# Tuning a minibinder against a bacteriocin-protection protein

The target is a bacterial bacteriocin-protection protein: MKTLHVETRRLWRDWLGEHHATDDEIWLIFFKTHTEERSVDYGEAVEEALCFGWIDSLIKRIDADRYARKFTPRRAGSVWSETNKKRAEQAIAAGLMTGSGLIFVSEAKASGEWDQQRQRPSMSTDTLPQELQEALAAQPEAAEMFHALAPTYQKQYILWIATAKRPETRTRRTAEAVEKLKRGERLGLK

The starting design is a 66-residue minibinder: MTEEEIEEIEDTIEVLKEEYGIDLSPAQLIQLKEKAERTGLSFEEVISALTDPDGYDELMELYENI

In silico complex, binder last:
């Protein structure tokens, strides 16, 4: 496990500038708040990583005083959060973005991902399963409740029904979904 | 789950609570991992989202009961 501790954004950027093209990971060490030891700010660390085409990921506990965050190069086709799109735009405007980071921004813009509101999971789940379509058409009250839900909650119903491989399971889940909608209840943990 | 995987989950939850103010049980994080895998997110992407302000809100909205 390769580790690095730096106290400032500038020192982290210096490391990225030297190593981003040749290294495949680094675990950035953070001292926990109770120690009062200095570490680079996490948000600034993510912004600098984006400038060089790197991203944050896993957490690892080191000991009572320290933990680490894993940073790696972005992979082709990796997904952009709205916060990271904003960070990248701010970095470009501030003149901090490098060509290595711009490659991934350009890729996301070319694929159309950059200009879309994120809808993880896949776009194929944005259409209603046939069973749900038919059930909502038959029950206007449930349809009204469903369409009034925020898109995130609509997707929970769609995914729950769509992931059932057996028709009888899809039918049963659809019936339960309709009853919950009519009662004004959310789907819950499924 | 292997003993190593359980330890990783517990270590992650400890840091999330202590340093990011995010209070999750082991069961909740495992459930979030499983739901995310069904939607195409890796566990790495889940952890990144949990500690990203916009990502956290979006993730919690998608998996309301976690």
């Amino acid at each position: 496990m390769k580790t690095l501790h730096v106290e400032t954004r500038r020192l982290w950027r210096d490391w990225l500038g030297e190593h981003h093209a040749t290294d495949d990971e680094i675990w950035l060490i953070f001292f926990k708040t109770h120690t009062e030891e200095r570490s680079v700010d996490y948000g600034e660390a993510v912004e600098e990583a984006l400038c060089f085409g790197w991203i944050d990921s896993l957490i690892k506990r080191i000991d009572a005083d320290r933990y680490a965050r894993k940073f790696t190069p972005r992979r082709a086709g990796s997904v952009w959060s709205e916060t990271n799109k904003k960070r990248a735009e701010q970095a470009i405007a501030a003149g901090l973005m490098t060509g290595s980071g711009l490659i991934f921004v350009s890729e996301a813009k070319a694929s159309g991902e950059w200009d879309q509101q994120r809808q993880r999971p896949s776009m194929s789940t944005d259409t209603l399963p046939q069973e749900l379509q038919e059930a909502l058409a038959a029950q206007p009250e449930a349809a009204e409740m469903f369409h009034a839900l925020a898109p995130t909650y609509q997707k929970q119903y769609i995914l729950w029904i769509a992931t059932a491989k057996r028709p009888e399971t899809r039918t049963r889940r659809t019936a339960e979904a309709v009853e919950k909608l009519k009662r004004g209840e959310r789907l819950g943990l499924k | 789950m292997t003993e190593e995987e359980i330890e990783e989950i517990e270590d992650t939850i400890e840091v999330l609570k202590e340093e990011y103010g995010i209070d999750l049980s082991p069961a909740q994080l495992i459930q979030l991992k499983e739901k995310a895998e069904r939607t195409g997110l890796s566990f790495e992407e889940v952890i990144s989202a949990l500690t990203d302000p916009d990502g956290y809100d979006e993730l919690m909205e998608l998996y309301e009961n976690i």

The site centers on target strands, where hydrophobic Leu58 and Ile59 lie among Asp56, Ser57, Arg61, Tyr67 and Arg69. The binder lays its first and third helices against them, and a loop reaches toward the target's Ser81 and Thr83. Every structure and binding effect described here is predicted by computation, not measured.

Step 1. Phenylalanine in place of Tyr20, in the binder's first helix, ranks far worse. The tyrosine rests against target Tyr42 and Tyr67 and hydrogen-bonds to Tyr67 and Arg69. Phenylalanine keeps only the packing against Tyr67, and the binder shifts, suggesting that the missing hydroxyl helps anchor this helix.

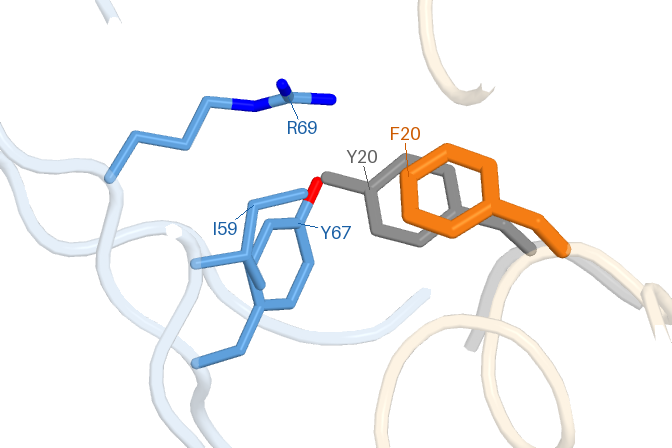
Binder Tyr20 (old side chain, gray) becomes phenylalanine (new, orange) near target Ile59, Tyr67 and Arg69 (blue). The close-ups each come from a single predicted structure, whose polar contacts are dashed; the description keeps to bonds found in a majority of the models.

Step 2. Alanine in place of Thr39, in the second helix, leaves predicted affinity about the same. The binder moves, but neither side chain has a lasting contact with the target.

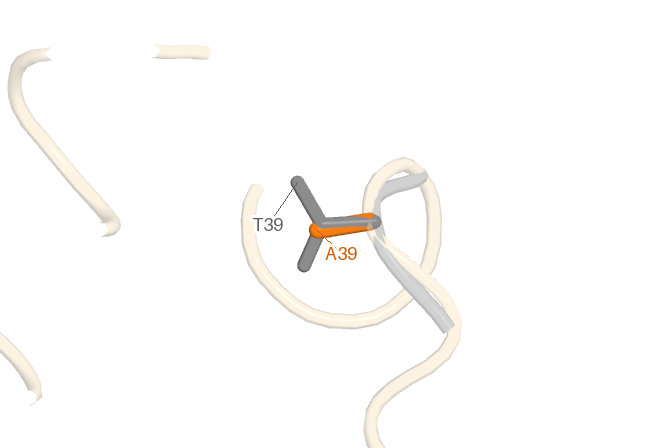
Alanine replaces binder Thr39, with no target residue nearby.

Step 3. With isoleucine in place of Leu62, the ranking holds steady. This fourth-helix leucine only grazes target Gln156, so little seems lost when isoleucine finds no stable partner.

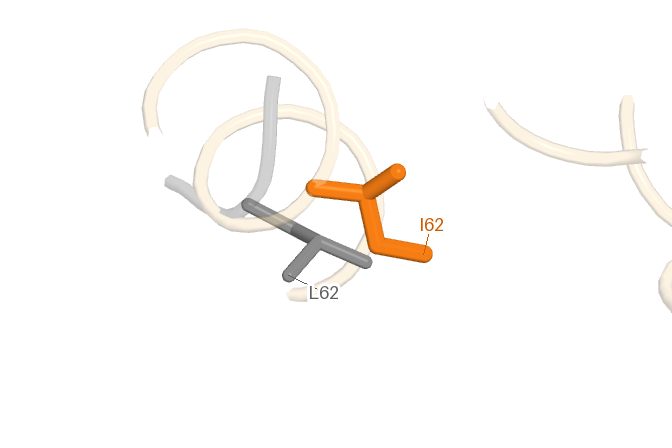
Isoleucine replaces binder Leu62, with no target residue in view.

Step 4. Glutamine in place of Glu64, in the binder's tail, is neither favored nor disfavored by the calculation. Glutamate lies against target Tyr153 and forms a salt bridge with Arg186, whereas neutral glutamine merely brushes Leu187. That charge pair appears dispensable.

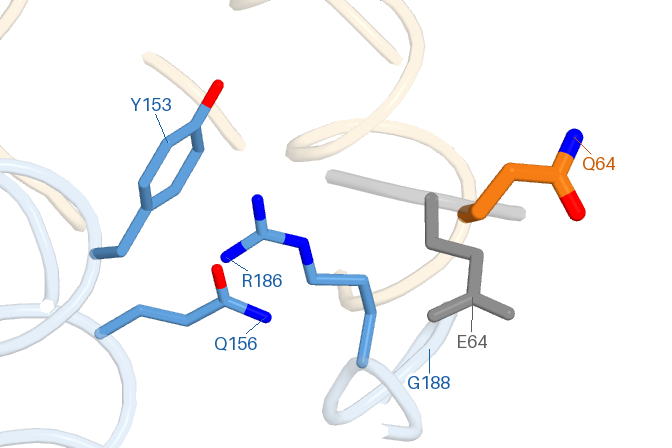
Glutamine replaces binder Glu64 near target Tyr153, Gln156 and Arg186.

Step 5. Aspartate in place of Glu45, in the third helix, ranks about the same. The shorter acid trades a faint contact with target Val79 for a salt bridge to Arg75. Such bridges often add little when water competes for the charges.

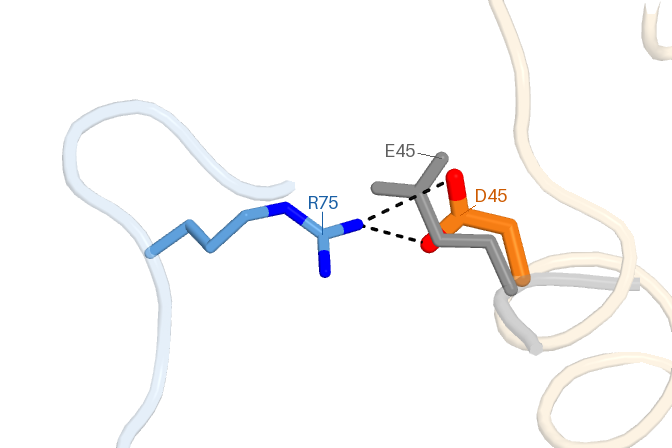
Aspartate replaces binder Glu45 beside target Arg75.

Step 6. Phenylalanine in place of Val15 makes the design far less likely to bind, by the model. This first-helix valine nestles against target Ile59, Arg61 and Tyr67. With phenylalanine the binder cannot be placed reliably, probably because the ring is too large for that space.

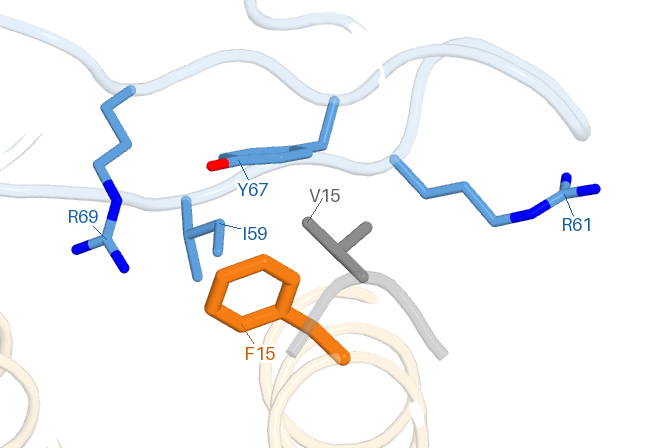
Phenylalanine replaces binder Val15 among target Ile59, Arg61, Tyr67 and Arg69.

Step 7. Histidine in place of Asp54, in the loop after the third helix, makes little difference to predicted affinity. Aspartate hydrogen-bonds to target Thr83 and pairs with the charge of Lys86. Histidine hardly reaches either as the binder repositions, so those polar contacts seem to bring little net benefit.

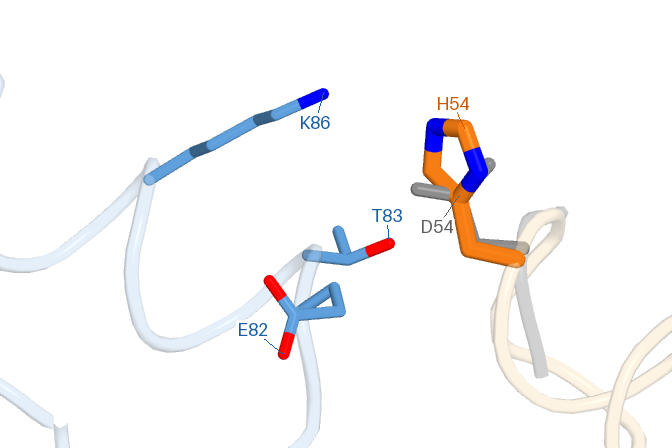
Histidine replaces binder Asp54 near target Glu82, Thr83 and Lys86.

Step 8. Glutamate in place of Val15 is strongly disfavored by the calculation. Valine's fit against target Ile59, Arg61 and Tyr67 again gives way to an uncertain placement. Burying a charge here plausibly costs more than the nearby arginine can repay.

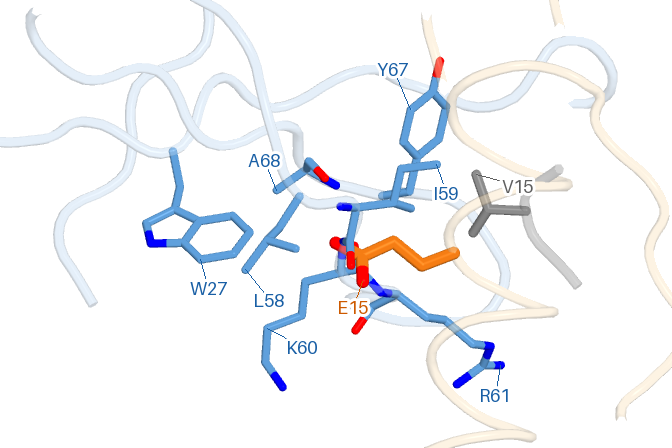
Glutamate replaces binder Val15, overlaid on the earlier pose near target Ile59, Arg61 and Tyr67.

Step 9. Leucine in place of Thr39 ranks level with the best design so far. The pose changes, but the larger hydrophobic side chain, like threonine and alanine, finds no steady hold on the target.

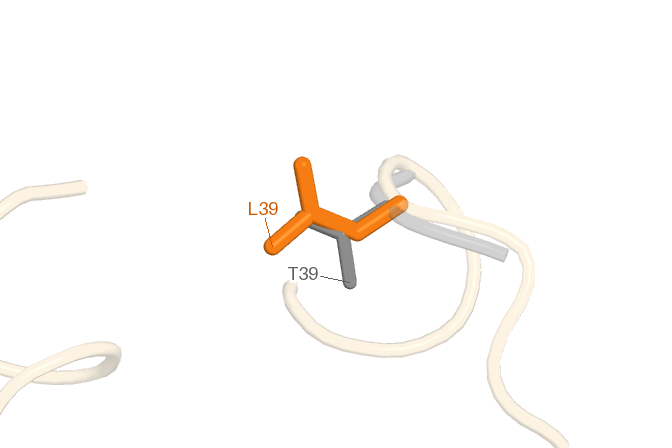
Leucine replaces binder Thr39, with no target residue close enough to show.

Step 10. With tyrosine in place of Leu16, in the first helix, predicted affinity decreases sharply. Both residues touch target Ile59, but the binder shifts: its Glu14, Val15 and Tyr20 lose contacts with target Lys32, Arg61 and Tyr42, respectively. The bulkier ring seems to push its neighbors out of position.

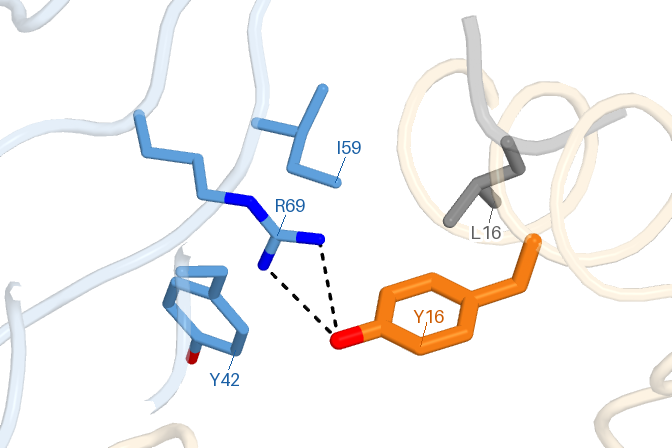
Tyrosine replaces binder Leu16 near target Tyr42, Ile59 and Arg69.

Step 11. Isoleucine in place of Thr12, also in the first helix, leaves the ranking essentially unchanged. Either branched side chain sits against target Ile59, so the hydroxyl looks unnecessary. Binder Phe43 loses touch with target Leu58, which may offset any hydrophobic gain.

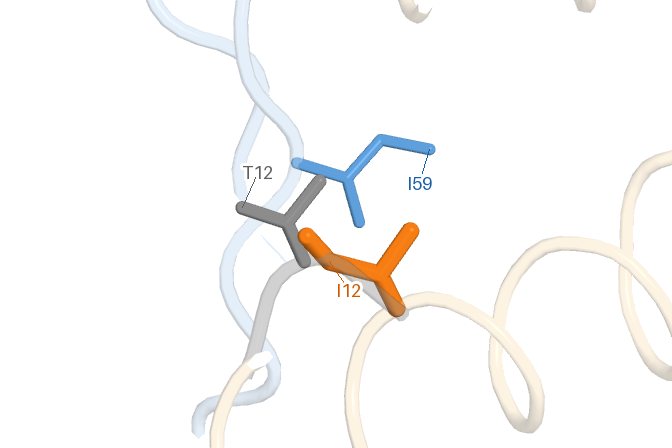
Isoleucine replaces binder Thr12 beside target Ile59.

Step 12. Methionine in place of Lys35, in the second helix, ranks much worse. Both lean on target Leu189, so the local contact does not explain the drop. The effect may be indirect, since the binder moves and loses hydrogen bonds from its Ser48 to target Asp56 and from its Asp52 to target Thr83.

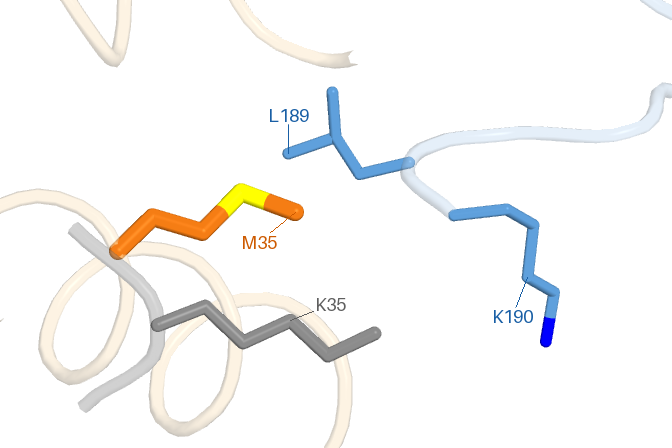
Methionine replaces binder Lys35 near target Leu189 and Lys190.

Step 13. Tryptophan in place of Glu14 brings a large decrease in predicted affinity. This first-helix glutamate forms salt bridges with target Lys32 and Arg61. Tryptophan lies against both but cannot balance their charge, a likely reason for the loss. Binder Glu18 also loses its bridge to target Lys32 as the pose changes.

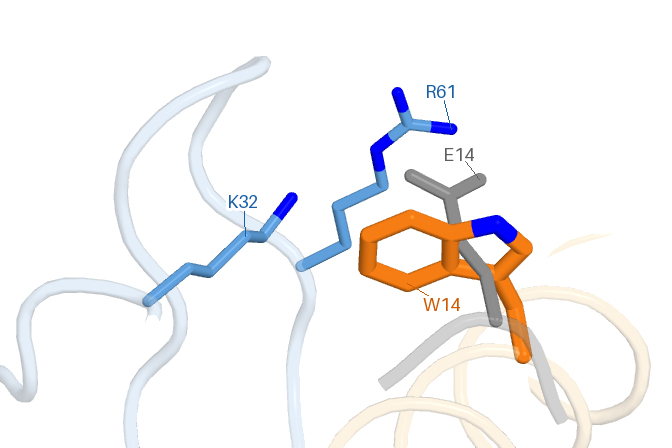
Tryptophan replaces binder Glu14 beside target Lys32 and Arg61.

Step 14. Glycine in place of Asp54 is favored by the calculation and is carried forward. This position gives up its contacts with target Thr83 and Lys86, while binder Asp52 exchanges a hydrogen bond to target Thr83 for a salt bridge with Arg87. Histidine also weakens the old contacts yet brings no gain, so glycine's flexibility may be what helps the loop settle.

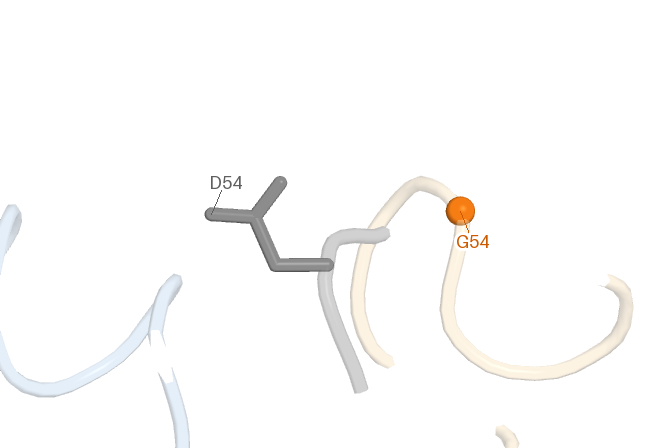
Glycine replaces binder Asp54, with no target residue nearby.

Step 15. Glutamine in place of Asp52, in the same loop, ranks about even with the best design so far and is not kept. Aspartate meets target Ser81, Thr83 and Arg87, while glutamine hydrogen-bonds to Tyr42 and Arg87. Neutral hydrogen bonds can apparently stand in for the salt bridge.

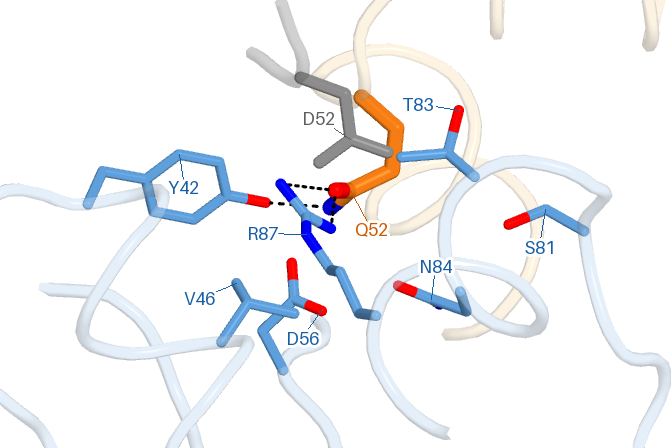
Glutamine replaces binder Asp52 near target Tyr42, Ser81, Thr83 and Arg87.

Step 16. With tyrosine in place of Phe43, in the third helix, predicted affinity increases, and the change joins Gly54 in the best design so far. Both rings rest on target Leu58. The binder shifts, but the added hydroxyl shows no new target partner, so the contacts leave the gain unexplained.

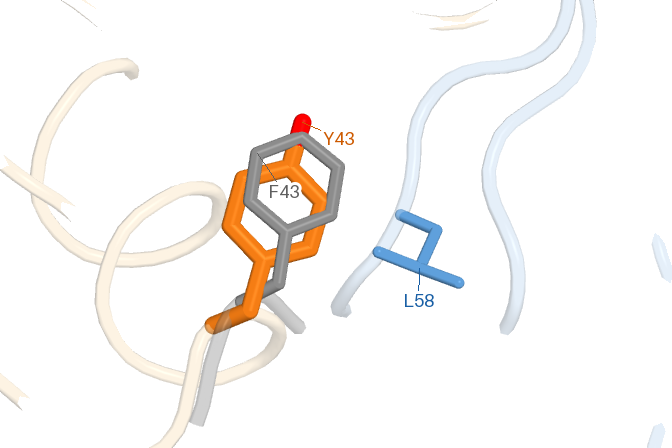
Tyrosine replaces binder Phe43 beside target Leu58.

Step 17. Serine in place of Thr51, in the third helix, is less likely to bind, by the model. Threonine both packs against and hydrogen-bonds to target Tyr42 and Arg69. Serine retains only the Tyr42 packing and the Arg69 bond, and binder Asp52 loses its bond to target Ser81. Threonine's methyl group may fill space and orient the hydroxyl.

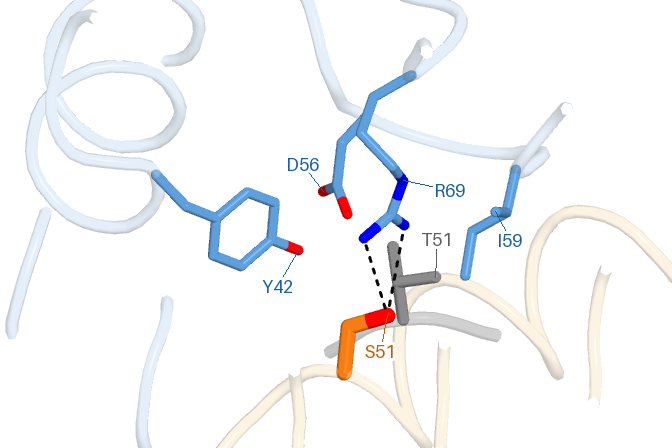
Serine replaces binder Thr51 near target Tyr42, Asp56, Ile59 and Arg69.

Step 18. Valine in place of Ile47 has no clear effect on predicted affinity, so isoleucine stays. Though one carbon smaller, valine still reaches target Ser57, Leu58 and Ile59 from the third helix.

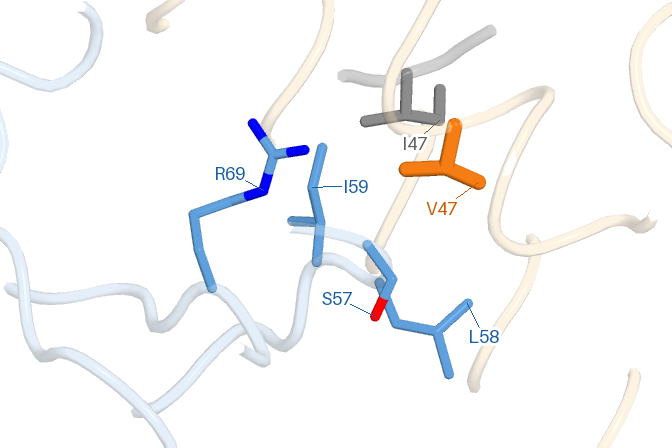
Valine replaces binder Ile47 near target Ser57, Leu58 and Ile59.

The best design overall carries Tyr43 and Gly54 and ranks better than the start, with a confidently predicted interface: MTEEEIEEIEDTIEVLKEEYGIDLSPAQLIQLKEKAERTGLSYEEVISALTDPGGYDELMELYENI

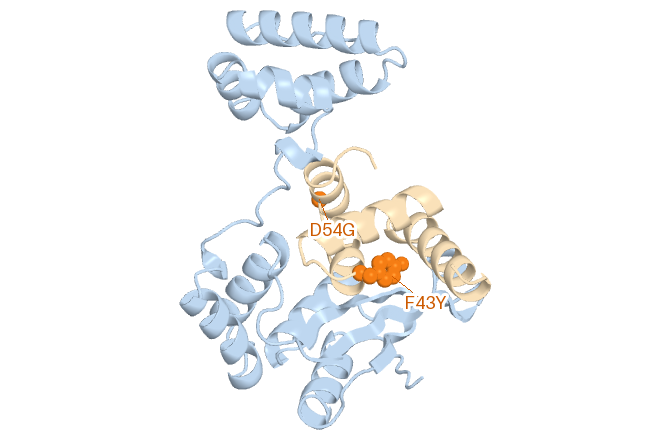
The final complex shows the target in pale blue, the binder in pale orange and the changed residues as orange spheres.

Against this target, the predictions favor a closely fitted first helix. Binder positions 15 and 16 need modest hydrophobic side chains against target Ile59. Position 14 suits an acid facing target Lys32 and Arg61, and position 20 a tyrosine whose hydroxyl can reach target Tyr67 and Arg69.

Along the binder's third helix, the calculation prefers tyrosine at 43 over target Leu58, accepts isoleucine or valine at 47, and favors threonine at 51 beside target Tyr42 and Arg69. In the following loop it favors glycine at 54, with aspartate or glutamine at 52 to meet target Arg87.

The changes to avoid, by the model, are aromatic bulk at binder positions 14, 15 or 16, an acid at 15, loss of the hydroxyl at 20 or the methyl at 51, and methionine in place of Lys35. Positions 12, 39, 45, 62 and 64 tolerate the changes tried, with no predicted gain.